# Side-chain changes in a minibinder against an HTH asnC-type protein

The target was the HTH asnC-type domain-containing protein from a Candidatus Bathyarchaeota archaeon.

Target sequence: MAESVKLDETDIQILEILQENCKLNFTQIGNELGIPESTIRYRIERLEKRRIINGYVALINPRKVGLTITAIMMIKINPQMIKEISPKLASFKELRHLFRSTGQYDMISVVNARDIGHLNDVMGEIKQIEGIHELIVEVATELVKVDPKFSLR

Starting minibinder: DNDPPIIKIVIDVPEDDLEPGTTITVKVGDVTFTATNTGEKDGDDDIFSVTWTKEETGKTYNFTIIIRR

Structure prediction before any mutation:
């Protein structure tokens, strides 16, 4: 992940297609763009080697696999203990994102849990970490937009 | 700091006038439970307490819900 990389128009078009459907093969992508399959293959392999594409994953509907709660967790900590606290918080599988923040709270996380009991158990475990001063969780009542795609233009 | 930690959960509900001791029904995920107005406020928001027992495990949870008005 060393250097800044410039993407040309073809790279951007490929990335846009892959963000919508990464199960398309190189020929299908090439047909859509009017570009030979061998060029598409070369470009994608290069994007992977340069870690512009970090991987491919299935997008899962969390409710259909029993994860009924999406929530935002806001955490106040002893700031002198951030180096000890950060890896402990990062080890929780339920914390899907974990950000250090400059606002009212020191850290913010996106949490997915099976139910309110699971959420409470996770909060209880986190509260036991030395240096955690406050936890506030706001449960999402509606997921208006969940979109993993970036705007590349 | 002798009290057990109370974990706060913020949920929007319809605007109503609520007296201390009043209960409401709240759904979080697929679980429905009763919350009781403590009479305390967090700013303009009412603080509710919950005691809920998960039937599958028999474990009882106590937590606080903040109701925004």
């Amino acid at each position: 992940m060393a250097e800044s990389v410039k993407l040309d128009e073809t790279d951007i078009q490929i990335l846009e297609i892959l963000q919508e459907n990464c199960k398309l093969n190189f020929t299908q992508i090439g047909n859509e763009l009017g570009i030979p399959e061998s060029t598409i293959r070369y470009r994608i392999e290069r994007l992977e080697k340069r870690r512009i594409i970090n991987g491919y994953v299935a997008l899962i509907n969390p409710r259909k696999v029993g994860l009924t709660i999406t929530a935002i967790m806001m955490i106040k900590i002893n700031p002198q203990m951030i180096k000890e606290i950060s890896p402990k918080l990062a080890s929780f599988k339920e914390l899907r994102h974990l950000f250090r923040s400059t606002g009212q709270y020191d850290m913010i996380s996106v949490v997915n849990a099976r139910d309110i009991g699971h959420l409470n158990d996770v909060m209880g475990e986190i509260k036991q970490i030395e240096g955690i001063h406050e936890l506030i969780v706001e449960v999402a009542t509606e997921l208006v937009k969940v979109d993993p795609k970036f705007s590349l233009r | 700091d002798n009290d057990p930690p109370i974990i706060k959960i913020v949920i929007d509900v319809p605007e109503d006038d609520l007296e201390p001791g009043t209960t409401i029904t709240v759904k979080v995920g697929d679980v429905t439970f009763t919350a009781t107005n403590t009479g305390e406020k967090d700013g303009d928001d009412d603080i509710f307490s919950v005691t809920w027992t998960k039937e599958e495990t028999g474990k009882t949870y106590n937590f606080t819900i903040i109701i925004r008005r």

All structures and outcomes described here came from computation, and none was measured in an experiment.

## 1. D44N

D44N left predicted binding about the same as in the starting design, which remained the template, the best design so far and the basis for the next candidate. Binder Asp44 sat in a loop with no lasting target contact, and asparagine made none either, so the lost charge had no evident partner to miss.

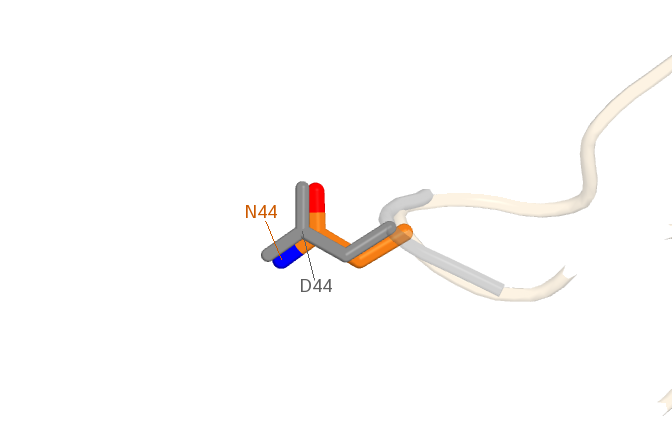
D44N, with the old side chain in gray and the new one in orange; target residues, blue in other close-ups, were too distant to draw. These views use one predicted model apiece and draw its polar contacts as dashes; the text goes by what most predictions agree on, which may be fewer bonds.

## 2. P5Q

With P5Q, predicted binding was essentially unchanged, and the template stayed. Pro5, in the loop before the binder's first strand, had only grazed target Lys127. Glutamine lay against Asn120 and Met123 on the same target helix, but this extra packing brought no clear benefit.

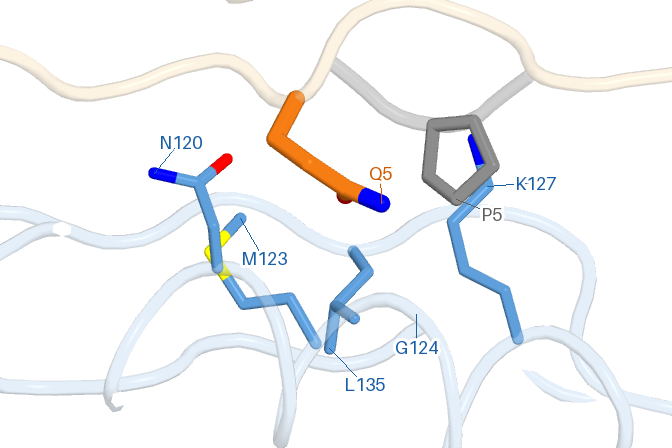
P5Q near target Asn120, Met123 and Lys127, with the old binder superimposed on the new pose.

## 3. I9M/V10M/V31R

I9M/V10M/V31R weakened predicted binding and was dropped. In the template's first strand, Ile9 rested on target Val139 and Val10 had no regular partner, while Val31 in the third strand touched target Ile116. The candidate could not be placed reliably, so its contacts were unknown. Losing strand-favoring branched residues or bringing arginine to a hydrophobic patch could each have hurt.

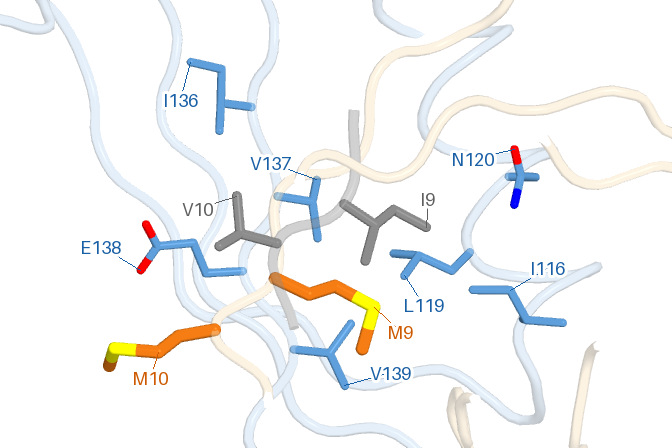
I9M and V10M laid onto the earlier pose, near target Ile136, Val137, Glu138 and Val139.

## 4. P5M/G29P

Predicted binding was far weaker for P5M/G29P, and neither change was kept. Both binder loop positions had made only glancing contacts, Pro5 with target Lys127 and Gly29 with target Arg63, Thr68 and Ile69. No trustworthy complex emerged. Proline may have denied the loop a conformation open to glycine, although its effect could not be separated from the methionine's.

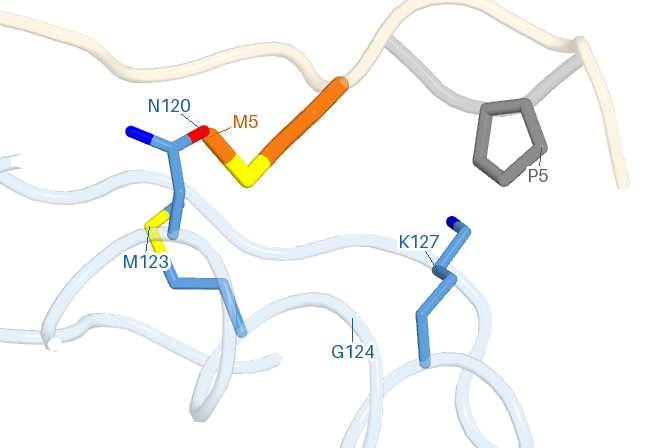
P5M laid onto the earlier pose, beside target Asn120, Met123, Gly124 and Lys127.

## 5. P5E/G29Y/Y61N

The candidate P5E/G29Y/Y61N had much weaker predicted binding and was set aside. Tyr61, in the binder's sixth strand, had covered target Gly117, Asn120 and Asp121 and hydrogen-bonded to Asp121. A helix glycine leaves room for a flat ring, which asparagine could hardly replace. That loss was a plausible cause, but the new pose was uncertain, and the lightly engaged loop residues Pro5 and Gly29 had changed too.

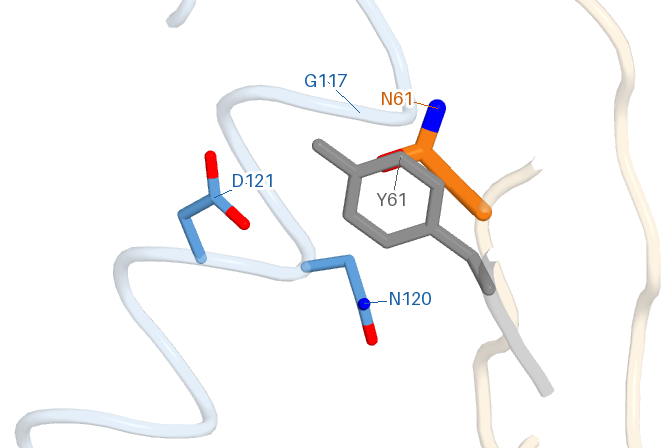
Y61N with target Gly117, Asn120 and Asp121.

## 6. Y61T/N62Y

Y61T/N62Y made predicted binding far weaker, so the template stood. Threonine removed the ring and distant hydroxyl with which binder Tyr61 had reached target Asp121. Binder Asn62 had no stable contact, and because neighboring strand side chains point opposite ways, a tyrosine there probably could not stand in. The model gave no dependable pose in which to check this.

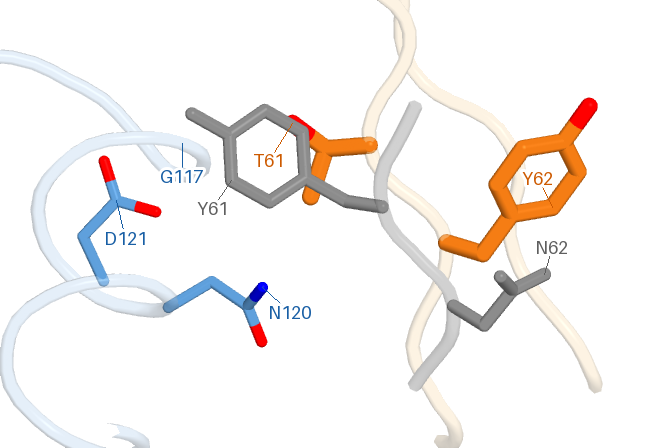
Y61T/N62Y with target Gly117, Asn120 and Asp121.

## 7. V10L/D30Q/N62D

Weaker predicted binding followed V10L/D30Q/N62D, which was discarded. Binder loop residue Asp30 had formed a salt bridge with target Arg63 and leaned on Thr68, whereas binder Val10 and Asn62 had no consistent partners. Neutral glutamine cannot keep a salt bridge, making it a natural suspect, but the candidate's placement was unresolved and the other changes could have contributed.

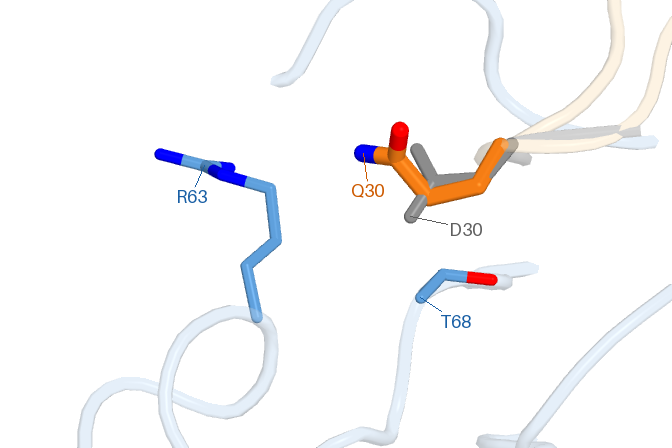
D30Q beside target Arg63 and Thr68.

## 8. P5N

P5N made predicted binding far stronger, and this candidate became the template. Where proline had merely brushed target Lys127, binder Asn5 hydrogen-bonded to the backbone and side chain of target Asn120 and to Lys127, while resting against Met123.

Glutamine had offered the same amide and also reached that helix, but without these bonds or any clear gain. Asparagine is one methylene shorter, which apparently put its donor and acceptor groups where the target could use them.

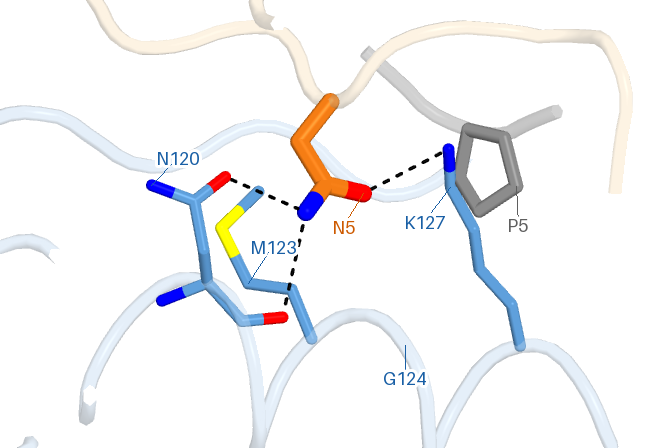
P5N among target Asn120, Met123, Gly124 and Lys127, with the old binder superimposed on the new pose.

## 9. N5F/F33Y/F63Q

Against the new template, N5F/F33Y/F63Q was predicted to bind far more weakly and was not retained. Phenylalanine could not supply the side-chain hydrogen bonds of binder Asn5. Binder Phe33 and Phe63, in the third and sixth strands, had both met target Ile116, with Phe63 also touching Asn120, and both became more polar. No convincing pose was found, and either kind of disruption might have been responsible.

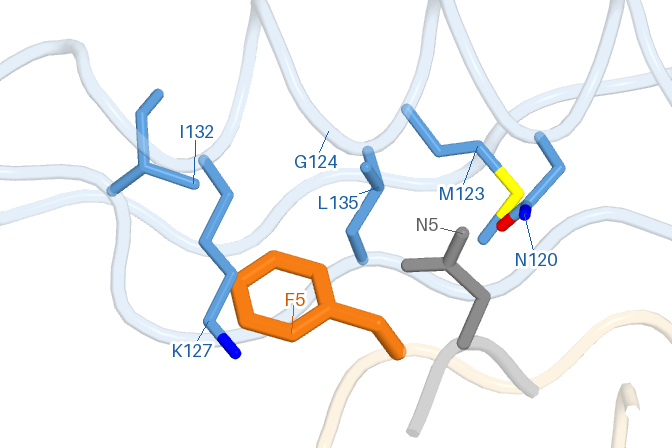
N5F with target Asn120, Met123, Lys127, Ile132 and Leu135.

## 10. D3N/I65L

Predicted binding grew stronger with D3N/I65L, and both changes entered the template. Binder loop residue 3 hydrogen-bonded through its backbone to target Lys127 before and after, while residue 65 in the sixth strand had no persistent contact in either form. The contacts did not explain the gain, and neither change could be credited alone.

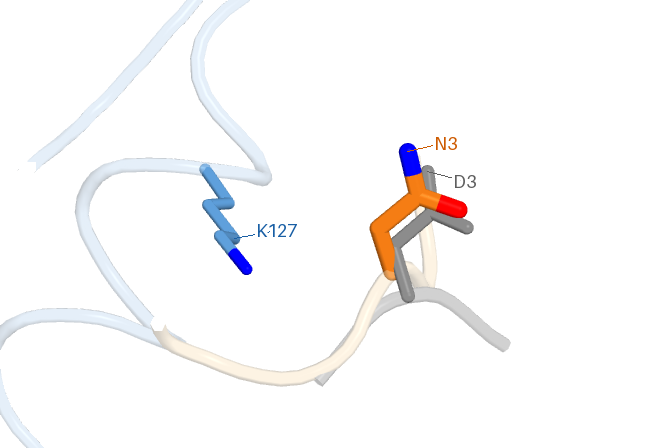
D3N beside target Lys127.

## 11. N2D/P4K

N2D/P4K made no appreciable difference to predicted binding and was not adopted. In the binder's opening loop, residue 2 stayed unengaged, and Lys4 kept the hydrogen bond that Pro4 had made to target Lys127. That bond used the binder's backbone, which probably explained why so different a side chain was tolerated.

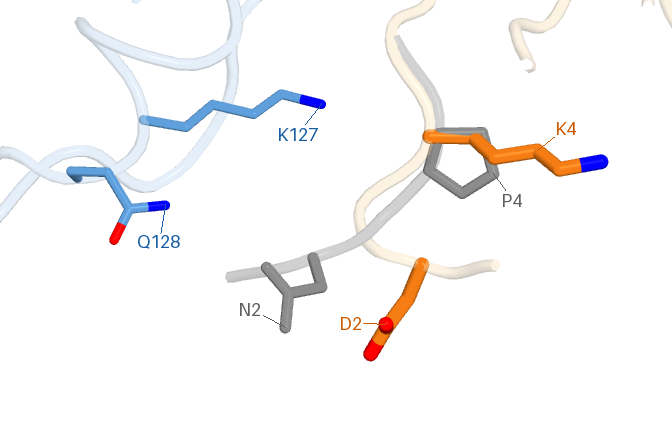
N2D/P4K with target Lys127 and Gln128.

## 12. V10E/V31D

For V10E/V31D, predicted binding was much weaker, and the template was kept. Binder Val10 had by now been skimming target Thr141, and binder Val31 lay against target Ile116. The candidate had no reliable bound arrangement. Both changes traded a strand-favoring valine for an acid, but this result alone could not show whether one of them or their combination was at fault.

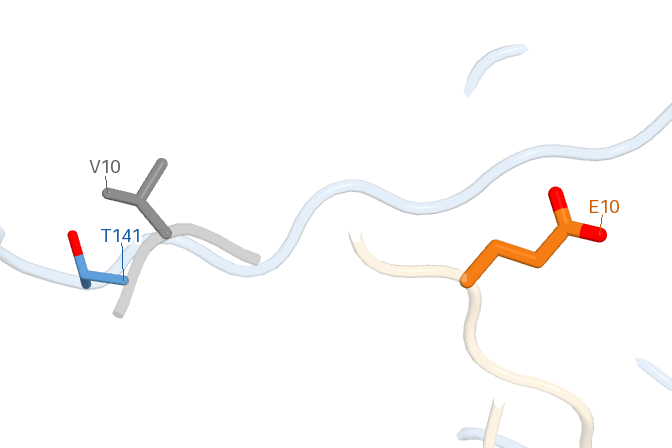
V10E laid onto the earlier pose, near target Thr141.

## 13. V31D

V31D alone left predicted binding roughly level, and the template retained valine. Binder Asp31 gave up the packing against target Ile116 and sat near the like-charged target Asp115. Both looked unfavorable, so the contacts did not account for the tolerance. Evidently this valine was dispensable, and the previous candidate's decline had required V10E, alone or in combination.

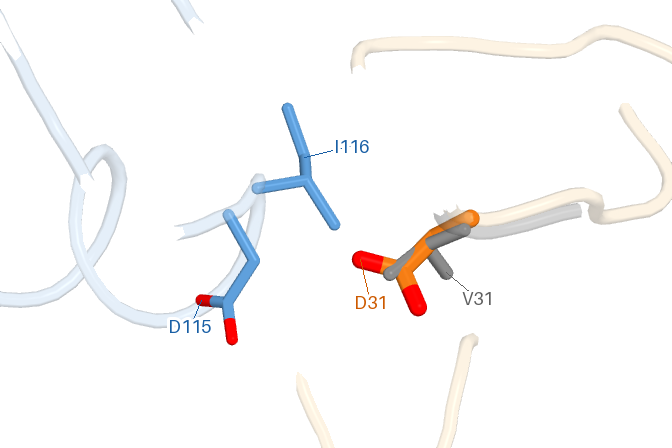
V31D beside target Asp115 and Ile116.

## 14. N2D/V10E/D46Y

N2D/V10E/D46Y strengthened predicted binding and became the template. Binder Glu10 only skimmed target Thr141, as valine had, and neither loop residue 2 nor residue 46 in the binder's fifth strand held a contact before or after. The interface offered no explanation, and no change was isolated. Glu10 was acceptable here, however, suggesting that V10E/V31D had suffered from the pairing of its changes.

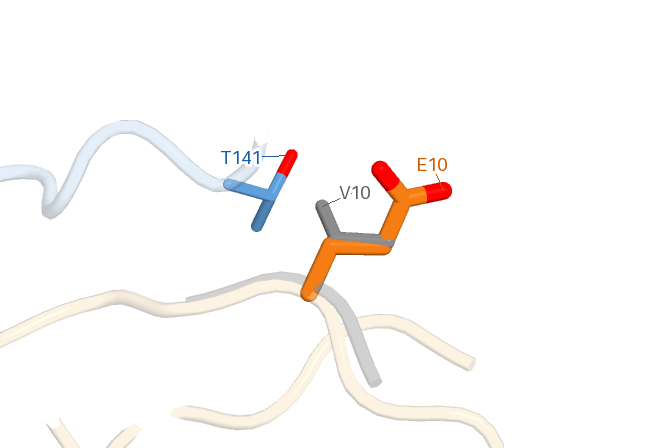
V10E near target Thr141.

## 15. N5L/I7L/Y61L

Binding was predicted to be far weaker with N5L/I7L/Y61L, which went no further. All three binder positions had faced the target helix: Asn5 bonded to Asn120 and Lys127, Ile7 in the first strand met Met123, and Tyr61 bonded to Asp121. The new complex was too uncertain to read. Leucine's side chain cannot hydrogen-bond, so the result was consistent with this helix needing polar partners as well as hydrophobic cover.

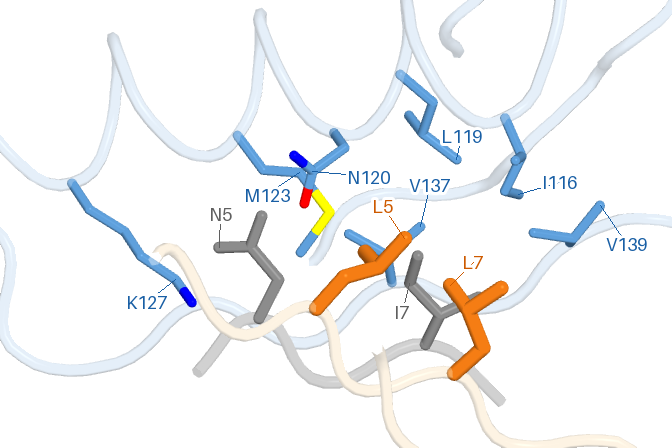
N5L and I7L with target Ile116, Asn120, Met123 and Lys127.

## 16. N5Y/K8M/K59Y

N5Y/K8M/K59Y greatly weakened predicted binding and was rejected. It removed the amide of binder Asn5 and the salt bridge from Lys59, in the binder's sixth strand, to target Asp121. Binder Lys8 had lain against target Ile136 and Glu138 and paired its backbone with Val137 and Val139. Methionine could in principle preserve that pairing, but without a credible pose or separate tests, the blame could not be divided.

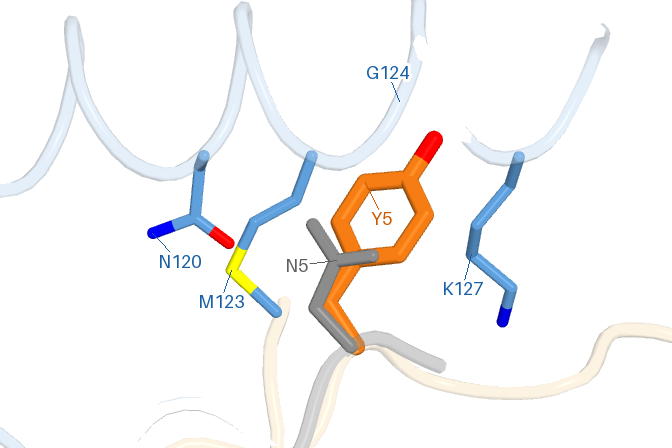
N5Y beside target Asn120, Met123, Gly124 and Lys127.

## 17. F63L

The single change F63L gave far weaker predicted binding, so phenylalanine stayed. Binder Leu63 still touched target Ile116 and Asn120, while binder Ile7 gained contact with Ile116 and binder Val31 lost it. That loss seemed an insufficient cause, since V31D had shed the same contact harmlessly. More likely, the broad aromatic ring filled this space in a way the smaller, branched leucine could not.

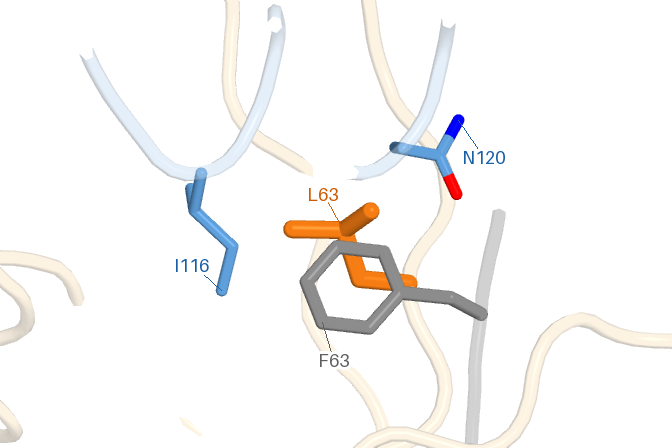
F63L against target Ile116 and Asn120.

## 18. K8Y/G29D

With K8Y/G29D, predicted binding was much weaker, leaving the template in place. Binder Tyr8 kept lysine's packing and backbone pairing, and binder Asp29 settled against target Arg63, which glycine had only grazed. Binder Ile7, Ile9 and Trp52 gained contacts with target Ile116, Thr141 and Gly117, respectively.

However, the backbone hydrogen bonds from binder Pro4 to target Lys127 and from binder Ile6 to target Val137 disappeared, as did the contact of binder Val28 with target Ile116. The binder may have shifted into a poorer fit, through either change or both.

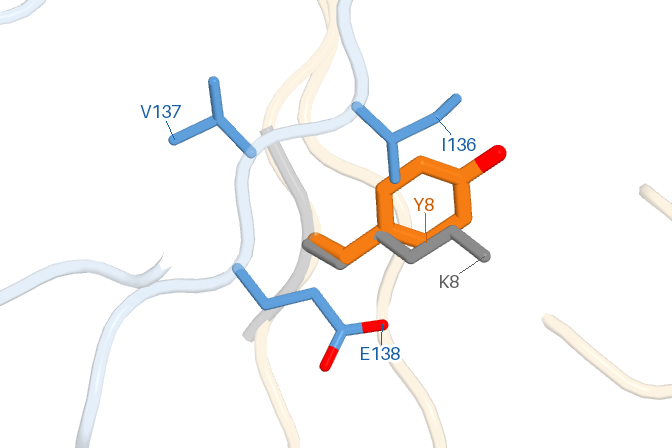
K8Y with target Ile136, Val137 and Glu138.

## The final design and what the target favored

The best design was candidate 14, carrying N2D/D3N/P5N/V10E/D46Y/I65L relative to the start. Its predicted binding was far stronger than the starting design's, and its interface was modelled with confidence.

Final sequence: DDNPNIIKIEIDVPEDDLEPGTTITVKVGDVTFTATNTGEKDGDDYIFSVTWTKEETGKTYNFTLIIRR

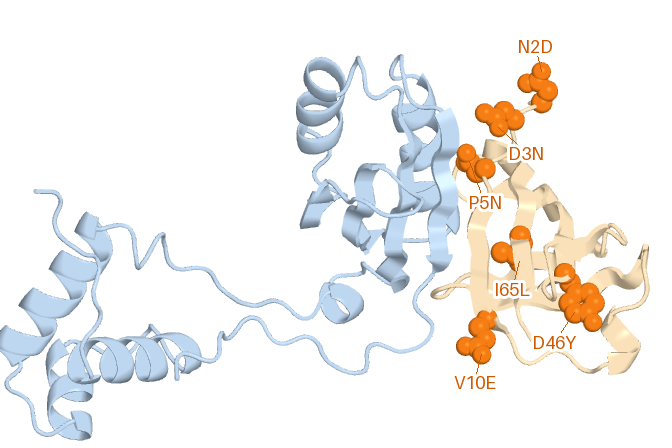
The whole final complex, with the target in pale blue, the binder in pale orange and side chains that differ from the start as orange spheres.

The predictions favored a binder that paired with a target strand while covering the adjacent helix. Binder Ile6 and Lys8 supplied backbone bonds along target Val137 to Val139. Hydrophobic binder side chains provided the packing, with Ile7 on target Met123, Ile9 and Val28 on Val139, and Val28, Val31, Phe33, Trp52 and Phe63 around Ile116.

The clearest preferences, each isolated by a single change, were asparagine at binder position 5, whose short amide bonded to target Asn120 and Lys127, and phenylalanine over leucine at 63. Combined changes gave less direct support for keeping binder Tyr61 and Lys59 against target Asp121, and binder Asp30 against target Arg63. The salt bridge from binder Lys54 to target Asp115 persisted but was never tested.

The predictions argued against shrinking the binder's aromatic residues at 61 and 63, or placing acids at 10 and 31 together. Replacing binder Gly29 or putting a hydrophobic residue in place of Asn5 also accompanied large losses, though always alongside other changes. Added packing alone did not ensure stronger predicted binding, and the largest gain came from a small polar side chain that matched the hydrogen-bonding groups of the target helix.